# A helical minibinder against a DUF551 domain-containing protein

The surface that the binder covers on this DUF551 domain-containing protein from Enterobacterales is built from strands and loops. It includes a patch of aromatic and aliphatic side chains, a neighbouring pair of acidic residues and a proline-rich stretch near the C-terminus.

Target sequence: MSEWIKCSEKYPGPQEWVLVYAKWANQQVICWDNISEKWTDFDEQTYHKEMFSHWQPLPPPPEDSCTN

Starting sequence of the 89-residue binder: PSEEERYAEVILRIVRKYLSEEEAEEFEKLMREFLSLEKDGGAPFLKAFAVELHLNVEGAESPEEAREIAKEMLKKIRRKVRKLKKELS

In silico complex, binder last:
Amino acid sequence: MSEWIKCSEKYPGPQEWVLVYAKWANQQVICWDNISEKWTDFDEQTYHKEMFSHWQPLPPPPEDSCTN
Amino acid sequence: PSEEERYAEVILRIVRKYLSEEEAEEFEKLMREFLSLEKDGGAPFLKAFAVELHLNVEGAESPEEAREIAKEMLKKIRRKVRKLKKELS
């Protein structure tokens, strides 16, 4: 059972990459910039803090026992 | 291998399934350039990159959709590397 954390309760840690959710936006991976209070994507595009309403920590990347 | 190299390997394994040989070679070259240029903080970026790629590919409804996802990720790493080179030149 995965739980989404409401941004109204708390935001992610500093410079933390997380999964975000908003009803009108698809789930995506984005970074929380606590200094500017904005979200930053892989292209360093910024989004207003209210762009996403929920977040959760990243799951680990898939493991492949053949490559370890 | 370093944490960054492990994440890079995961990313490359996924994209090789869907990209052409030429696109995969470009991706690999760009990934090597990224690892060379981004000395600090590369591991969190690559972890996030690998997670997004994996989740989107897993959600794809067809191999064609997965290929488009991989091509978008190629564009993103290309832009990131270009930015890093510009900042150092």

Binder helix 3 lies across the target's W17, V29 and F42 and reaches the prolines from P59 to P62. Helix 1 also meets these prolines, while helix 4 faces the target's D43 and E44.

All structures and effects described here come from comparing computed models, and none has been measured. Each round mutates the running best, initially the starting design, and is judged against it.

## The C-terminal loop, F42 and the acidic pair

Round 1 introduces V10Y/F49L, which is predicted to weaken binding greatly. In the starting design, V10 on helix 1 rests against the target's P62, and F49 on helix 3 against its F42. The mutant cannot be placed reliably on the target. Tyrosine may be too bulky, or leucine a poor substitute for an aromatic ring, but the two effects cannot be separated.

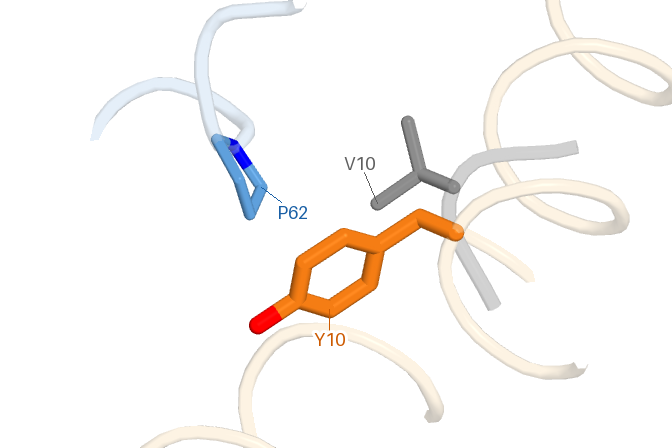
V10Y beside the target's P62, with the old side chain in gray, the new one in orange and target residues in blue. Throughout, dashed lines are the polar contacts of just the one model drawn; some don't hold up in repeat predictions, and the text doesn't count them.

Round 2 tests R13Y/P44R, and the predicted effect is negative. R13 on helix 1 originally lies against the target's T67, while binder P44 on helix 3 only grazes its W17. One mutation trades a flexible, charged chain for a ring, and the other replaces rigid proline with a long cation. With no dependable model of the complex, the cause stays open.

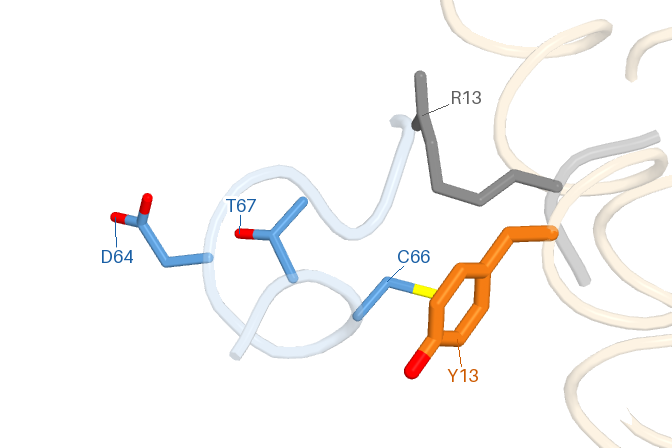
R13Y with the target's D64, C66 and T67.

In round 3, A50T/K83E comes out far behind in the prediction. A50 on helix 3 just brushes the target's P61, whereas K83 on helix 4 forms a salt bridge with E44 and a hydrogen bond to the backbone of D43. The mutant's position is uncertain. Placing a negative charge opposite two acids is a plausible cause, although the threonine may contribute.

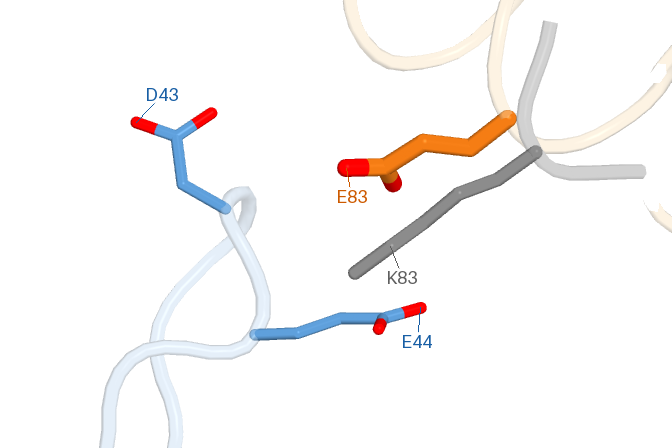
K83E with the target's D43 and E44.

Round 4 makes the single mutation K83Q, which is predicted to weaken binding. Glutamine touches the target's E44 and hydrogen-bonds to it, but the salt bridge and the bond to the D43 backbone are gone. A neutral polar group appears to be an incomplete replacement for a positive charge here. The starting design remains the running best.

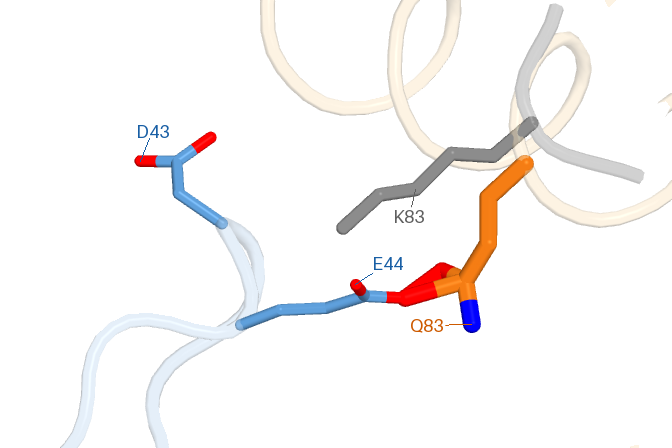
K83Q with the target's D43 and E44.

Round 5 brings K47R on helix 3, and the predicted effect is positive. Lysine and arginine both lie against the target's P61, so no new contact explains the gain. Arginine keeps the charge, and its broad, flat guanidinium group may cover the proline ring better. K47R enters the running best.

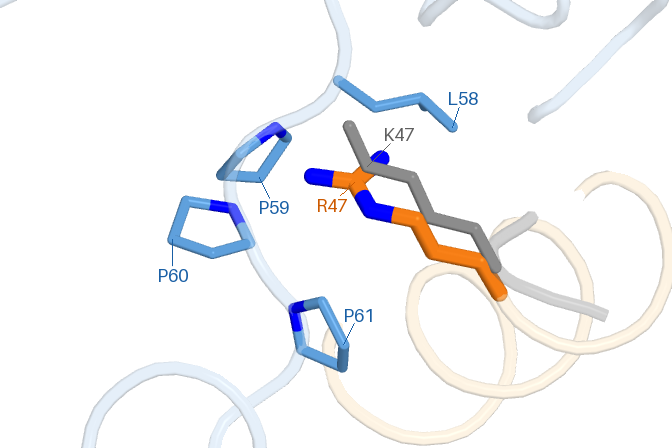
K47R with the target's L58, P59, P60 and P61.

In round 6, E9R on helix 1 is predicted to strengthen binding. The glutamate has no consistent partner on the target, whereas arginine reaches D64 and rests against it. No salt bridge is evident, but reversing the charge probably suits a loop carrying both E63 and D64. This mutation is also carried forward.

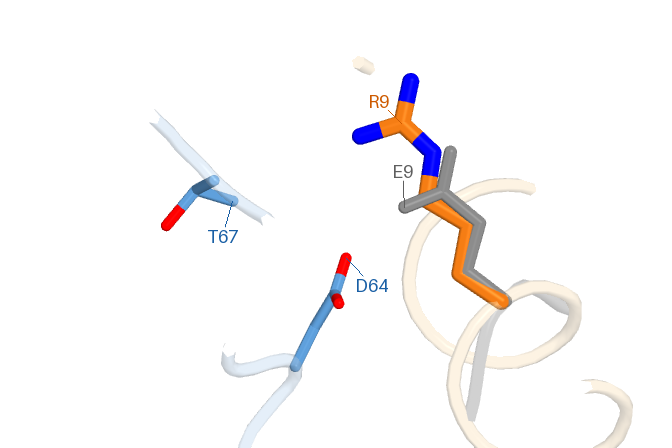
E9R with the target's D64 and T67.

## Around V29 and F42

Round 7 combines P44M/E52F on helix 3 and comes out behind in the prediction. Methionine makes fuller contact with the target's W17 than proline does. F52 still lies on V29 and F42, but cannot form the glutamate's hydrogen bond to the V29 backbone.

Contacts also shift elsewhere. Binder V10 exchanges D64 for P61, R47 leaves P61 and bonds to the L58 backbone, V51 gains L58, and K83 loses its bond to the D43 backbone. The larger side chains may reseat the binder unfavourably, and neither is retained.

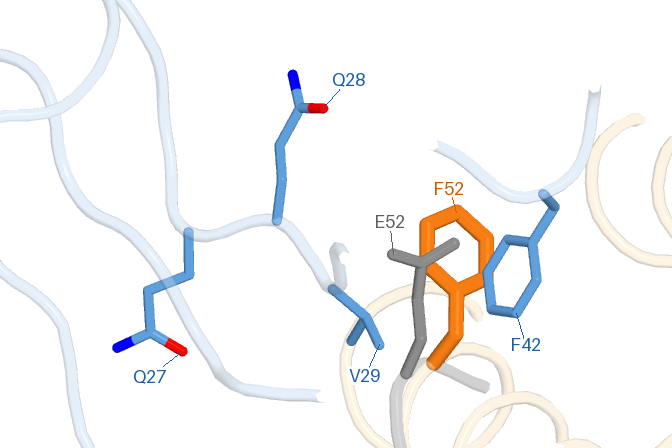
E52F with the target's Q27, Q28, V29 and F42.

With L35I/E52D in round 8, the design comes out ahead in the prediction. Position 35 on helix 2 has no regular target contact as either leucine or isoleucine. The shorter D52 stays against the target's V29 and F42 while giving up the backbone hydrogen bond, which is therefore apparently dispensable. The contacts do not explain the improvement, and neither mutation can be credited alone. Both join the running best.

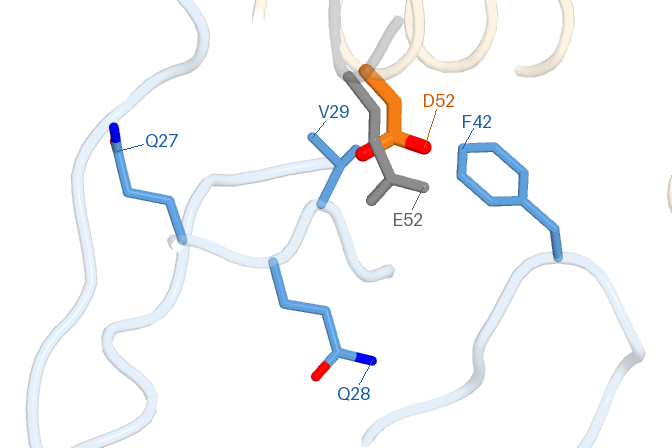
E52D with the target's Q27, Q28, V29 and F42.

Round 9 introduces F45W/K83R, a pair predicted to strengthen binding. On helix 3, tryptophan covers the same target residues as phenylalanine, W17 and F42, with a larger ring system. On helix 4, arginine lies against both D43 and E44, extends the salt bridging to D43, and hydrogen-bonds to the backbone of F42 instead of D43. Its branched, charged tip seems well suited to adjacent acids, although the tryptophan may share in the gain. Both are kept.

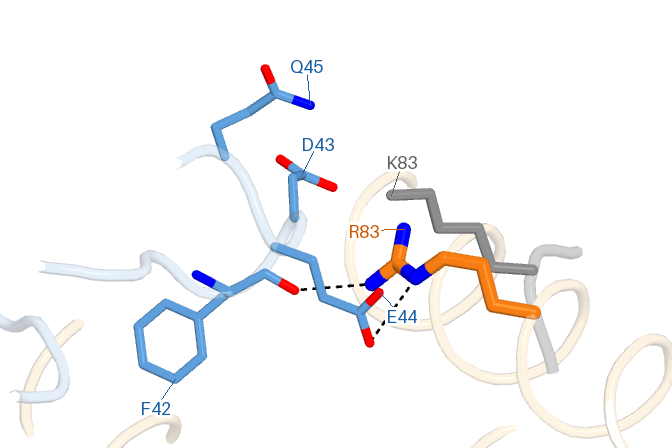
K83R with the target's F42, D43, E44 and Q45.

## Helix 3 across W17 and the prolines

For P44M/H54R in round 10, the predicted effect is negative. Here methionine, like the proline it replaces, hardly reaches the target's W17. R54 preserves the histidine's contact with P62 and adds a hydrogen bond to the P60 backbone, while binder R9 gains a salt bridge with D64. These additions do not account for the decline. Losing proline near the start of helix 3 may carry a cost, but this is never tested alone. The pair is discarded.

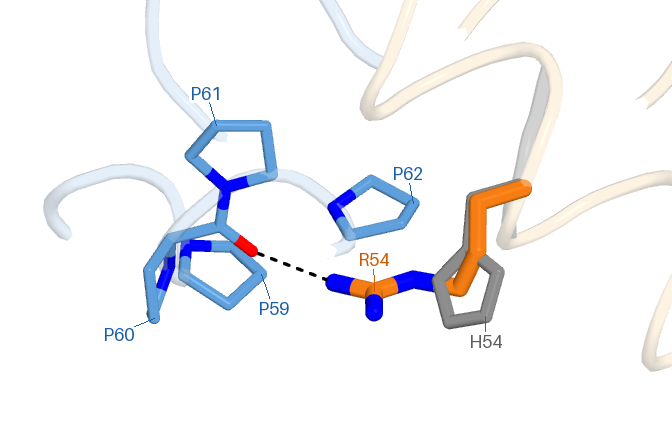
H54R with the target's P59, P60, P61 and P62.

Round 11 tests A48W, which is predicted to weaken binding sharply. The alanine's methyl group sits against the target's W17 and F42, and with tryptophan there the model finds no reliable arrangement of the complex. The likely reason is that helix 3 approaches these rings too closely to admit a bulky side chain.

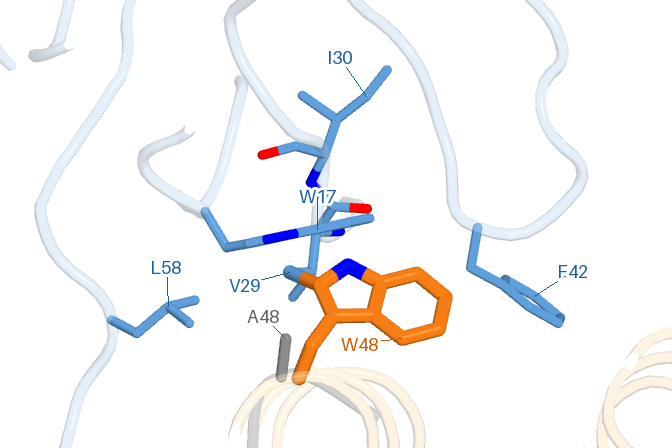
A48W with the target's W17, V29, I30, F42 and L58.

In round 12, F49I/V51T falls far behind in the prediction. I49 still touches the target's F42, though without an aromatic ring. Valine at 51 spans P59 and P61, whereas threonine keeps P59, bonds to its backbone and loses P61.

Elsewhere, binder V10 meets E63, R13 bonds to the P62 backbone and A50 settles on P61, but R83 loses its salt bridge with D43. The new contacts may be poor compensation for disturbed hydrophobic packing, although either mutation could be responsible. Neither is kept.

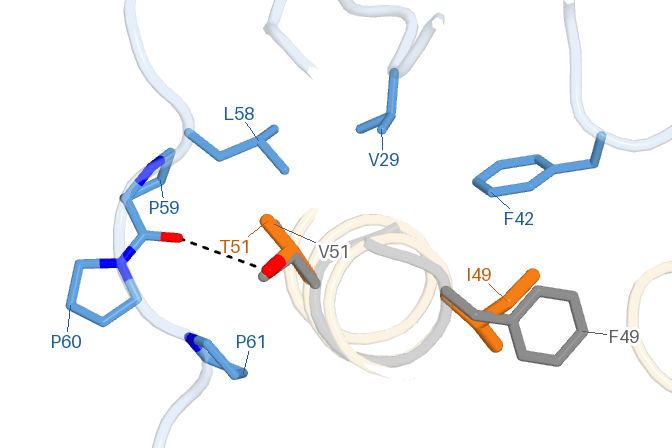
F49I/V51T with the target's V29, F42, L58, P59, P60 and P61.

Round 13 makes R47F, and its predicted effect is negative. Phenylalanine touches the target's L58 and P60 as well as P61, the arginine's partner, but binder V51 loses its own contact with P61. The ring may displace this neighbour, and it also removes a positive charge facing an acidic target.

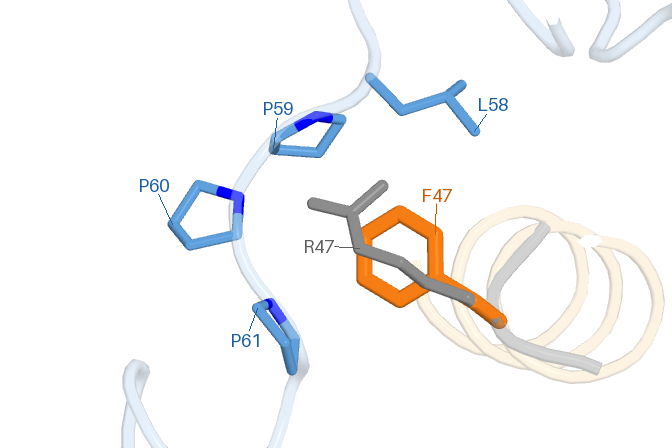
R47F with the target's L58, P59, P60 and P61.

Round 14 pairs R47H/D52A and is likewise predicted to weaken binding. Histidine retains the target's P61, adds L58 and bonds to the P59 backbone, while alanine keeps the aspartate's contacts with V29 and F42. On helix 4, K76 gains a salt bridge with D43 and E87 moves away from the like-charged E44, but R83 loses both its packing and its salt bridge with D43. That loss may matter, though it cannot be traced to one mutation. The running best keeps R47 and D52.

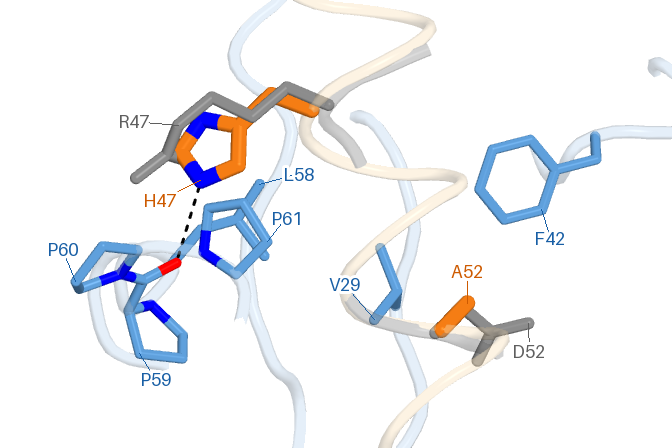
R47H/D52A with the target's V29, F42, L58, P59, P60 and P61.

## P62 and the acidic pair

In round 15, H54F on helix 3 leaves predicted binding essentially unchanged. Either ring rests on the target's P62, which suggests that this contact does not depend on the histidine's polar nitrogens. Histidine stays in the running best.

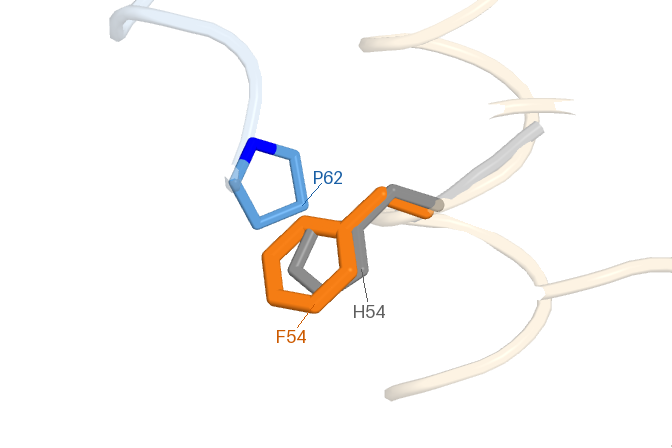
H54F beside the target's P62.

Round 16 tests V10T on helix 1, which comes out about level in the prediction. Threonine has nearly the shape of valine and maintains the contact with the target's P62. The position seems to tolerate a hydroxyl on a small side chain, but valine is retained.

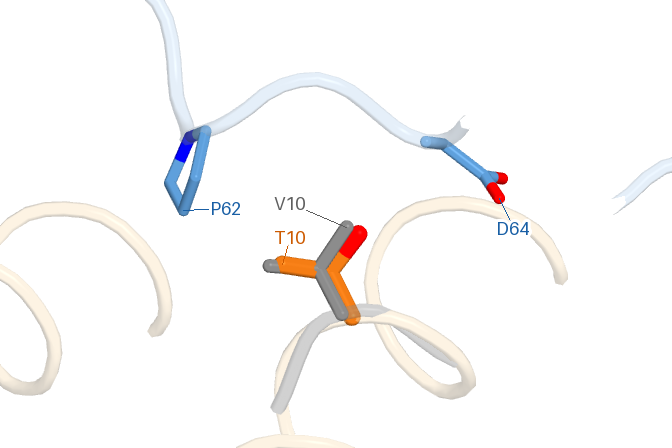
V10T with the target's P62 and D64.

Round 17 introduces R83E, which is predicted to weaken binding. Arginine's salt bridges with the target's D43 and E44 disappear along with its bond to the F42 backbone, and glutamate makes no lasting contact in their place. Repulsion by the acidic pair is the probable explanation, consistent with rounds 3 and 4. The mutation is not adopted.

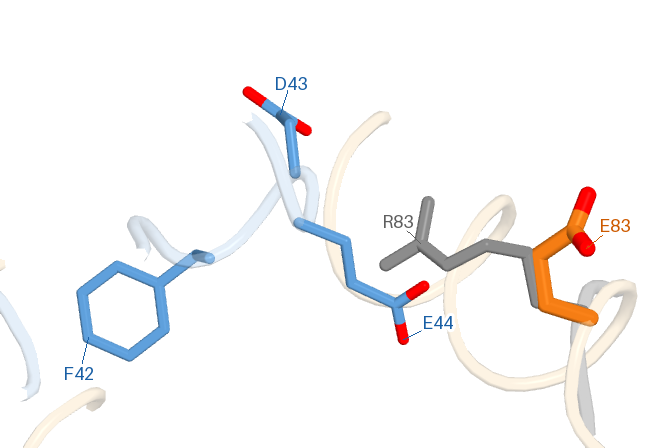
R83E with the target's F42, D43 and E44.

## The resulting complex

The best design overall is that of round 9, carrying E9R/L35I/F45W/K47R/E52D/K83R. It comes out far ahead of the starting design in the prediction, and its interface is modelled with confidence.

Final sequence: PSEEERYARVILRIVRKYLSEEEAEEFEKLMREFISLEKDGGAPWLRAFAVDLHLNVEGAESPEEAREIAKEMLKKIRRKVRRLKKELS

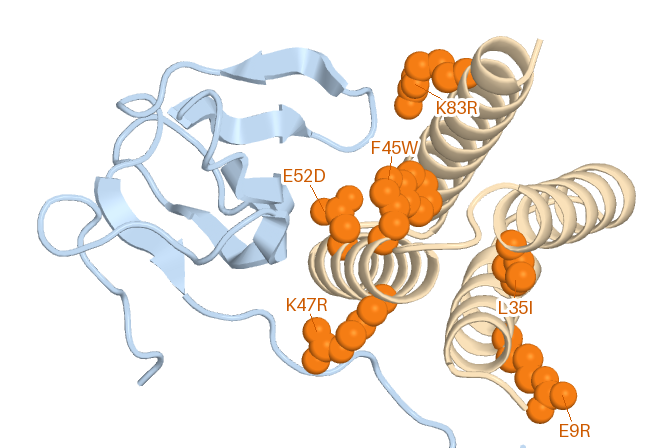
The final complex, with the target in pale blue, the binder in pale orange and side chains that differ from the start as orange spheres.

## What the target wants from a binder

On the target's W17 and F42, the predictions favor a small residue at binder position 48, flanked by aromatic W45 and F49. Both aliphatic replacements of F49 fare badly, though each accompanies another mutation. D52 borders this patch at V29 and needs no backbone hydrogen bond.

Along the target's prolines, the preferred arrangement places Y7 and R47 on P61 and V51 across P59 and P61. P62 accepts valine or threonine at binder position 10, and histidine or phenylalanine at 54. Arginine is favored at 9, near the acidic end of this loop, although R13 is the residue with a steady D64 contact in the final model.

At the target's D43 and E44, the predictions favor positive charge, supplied by R79, K80 and R83. Position 83 gives the clearest evidence, since both glutamine and glutamate set the design back.

The changes to avoid are bulk at 48, loss of the positive charge at 83 and rings in place of R47, with caution also warranted in replacing binder P44 or V51. Added contacts alone are a poor guide, as several designs gain hydrogen bonds or packing partners and are still predicted to bind more weakly.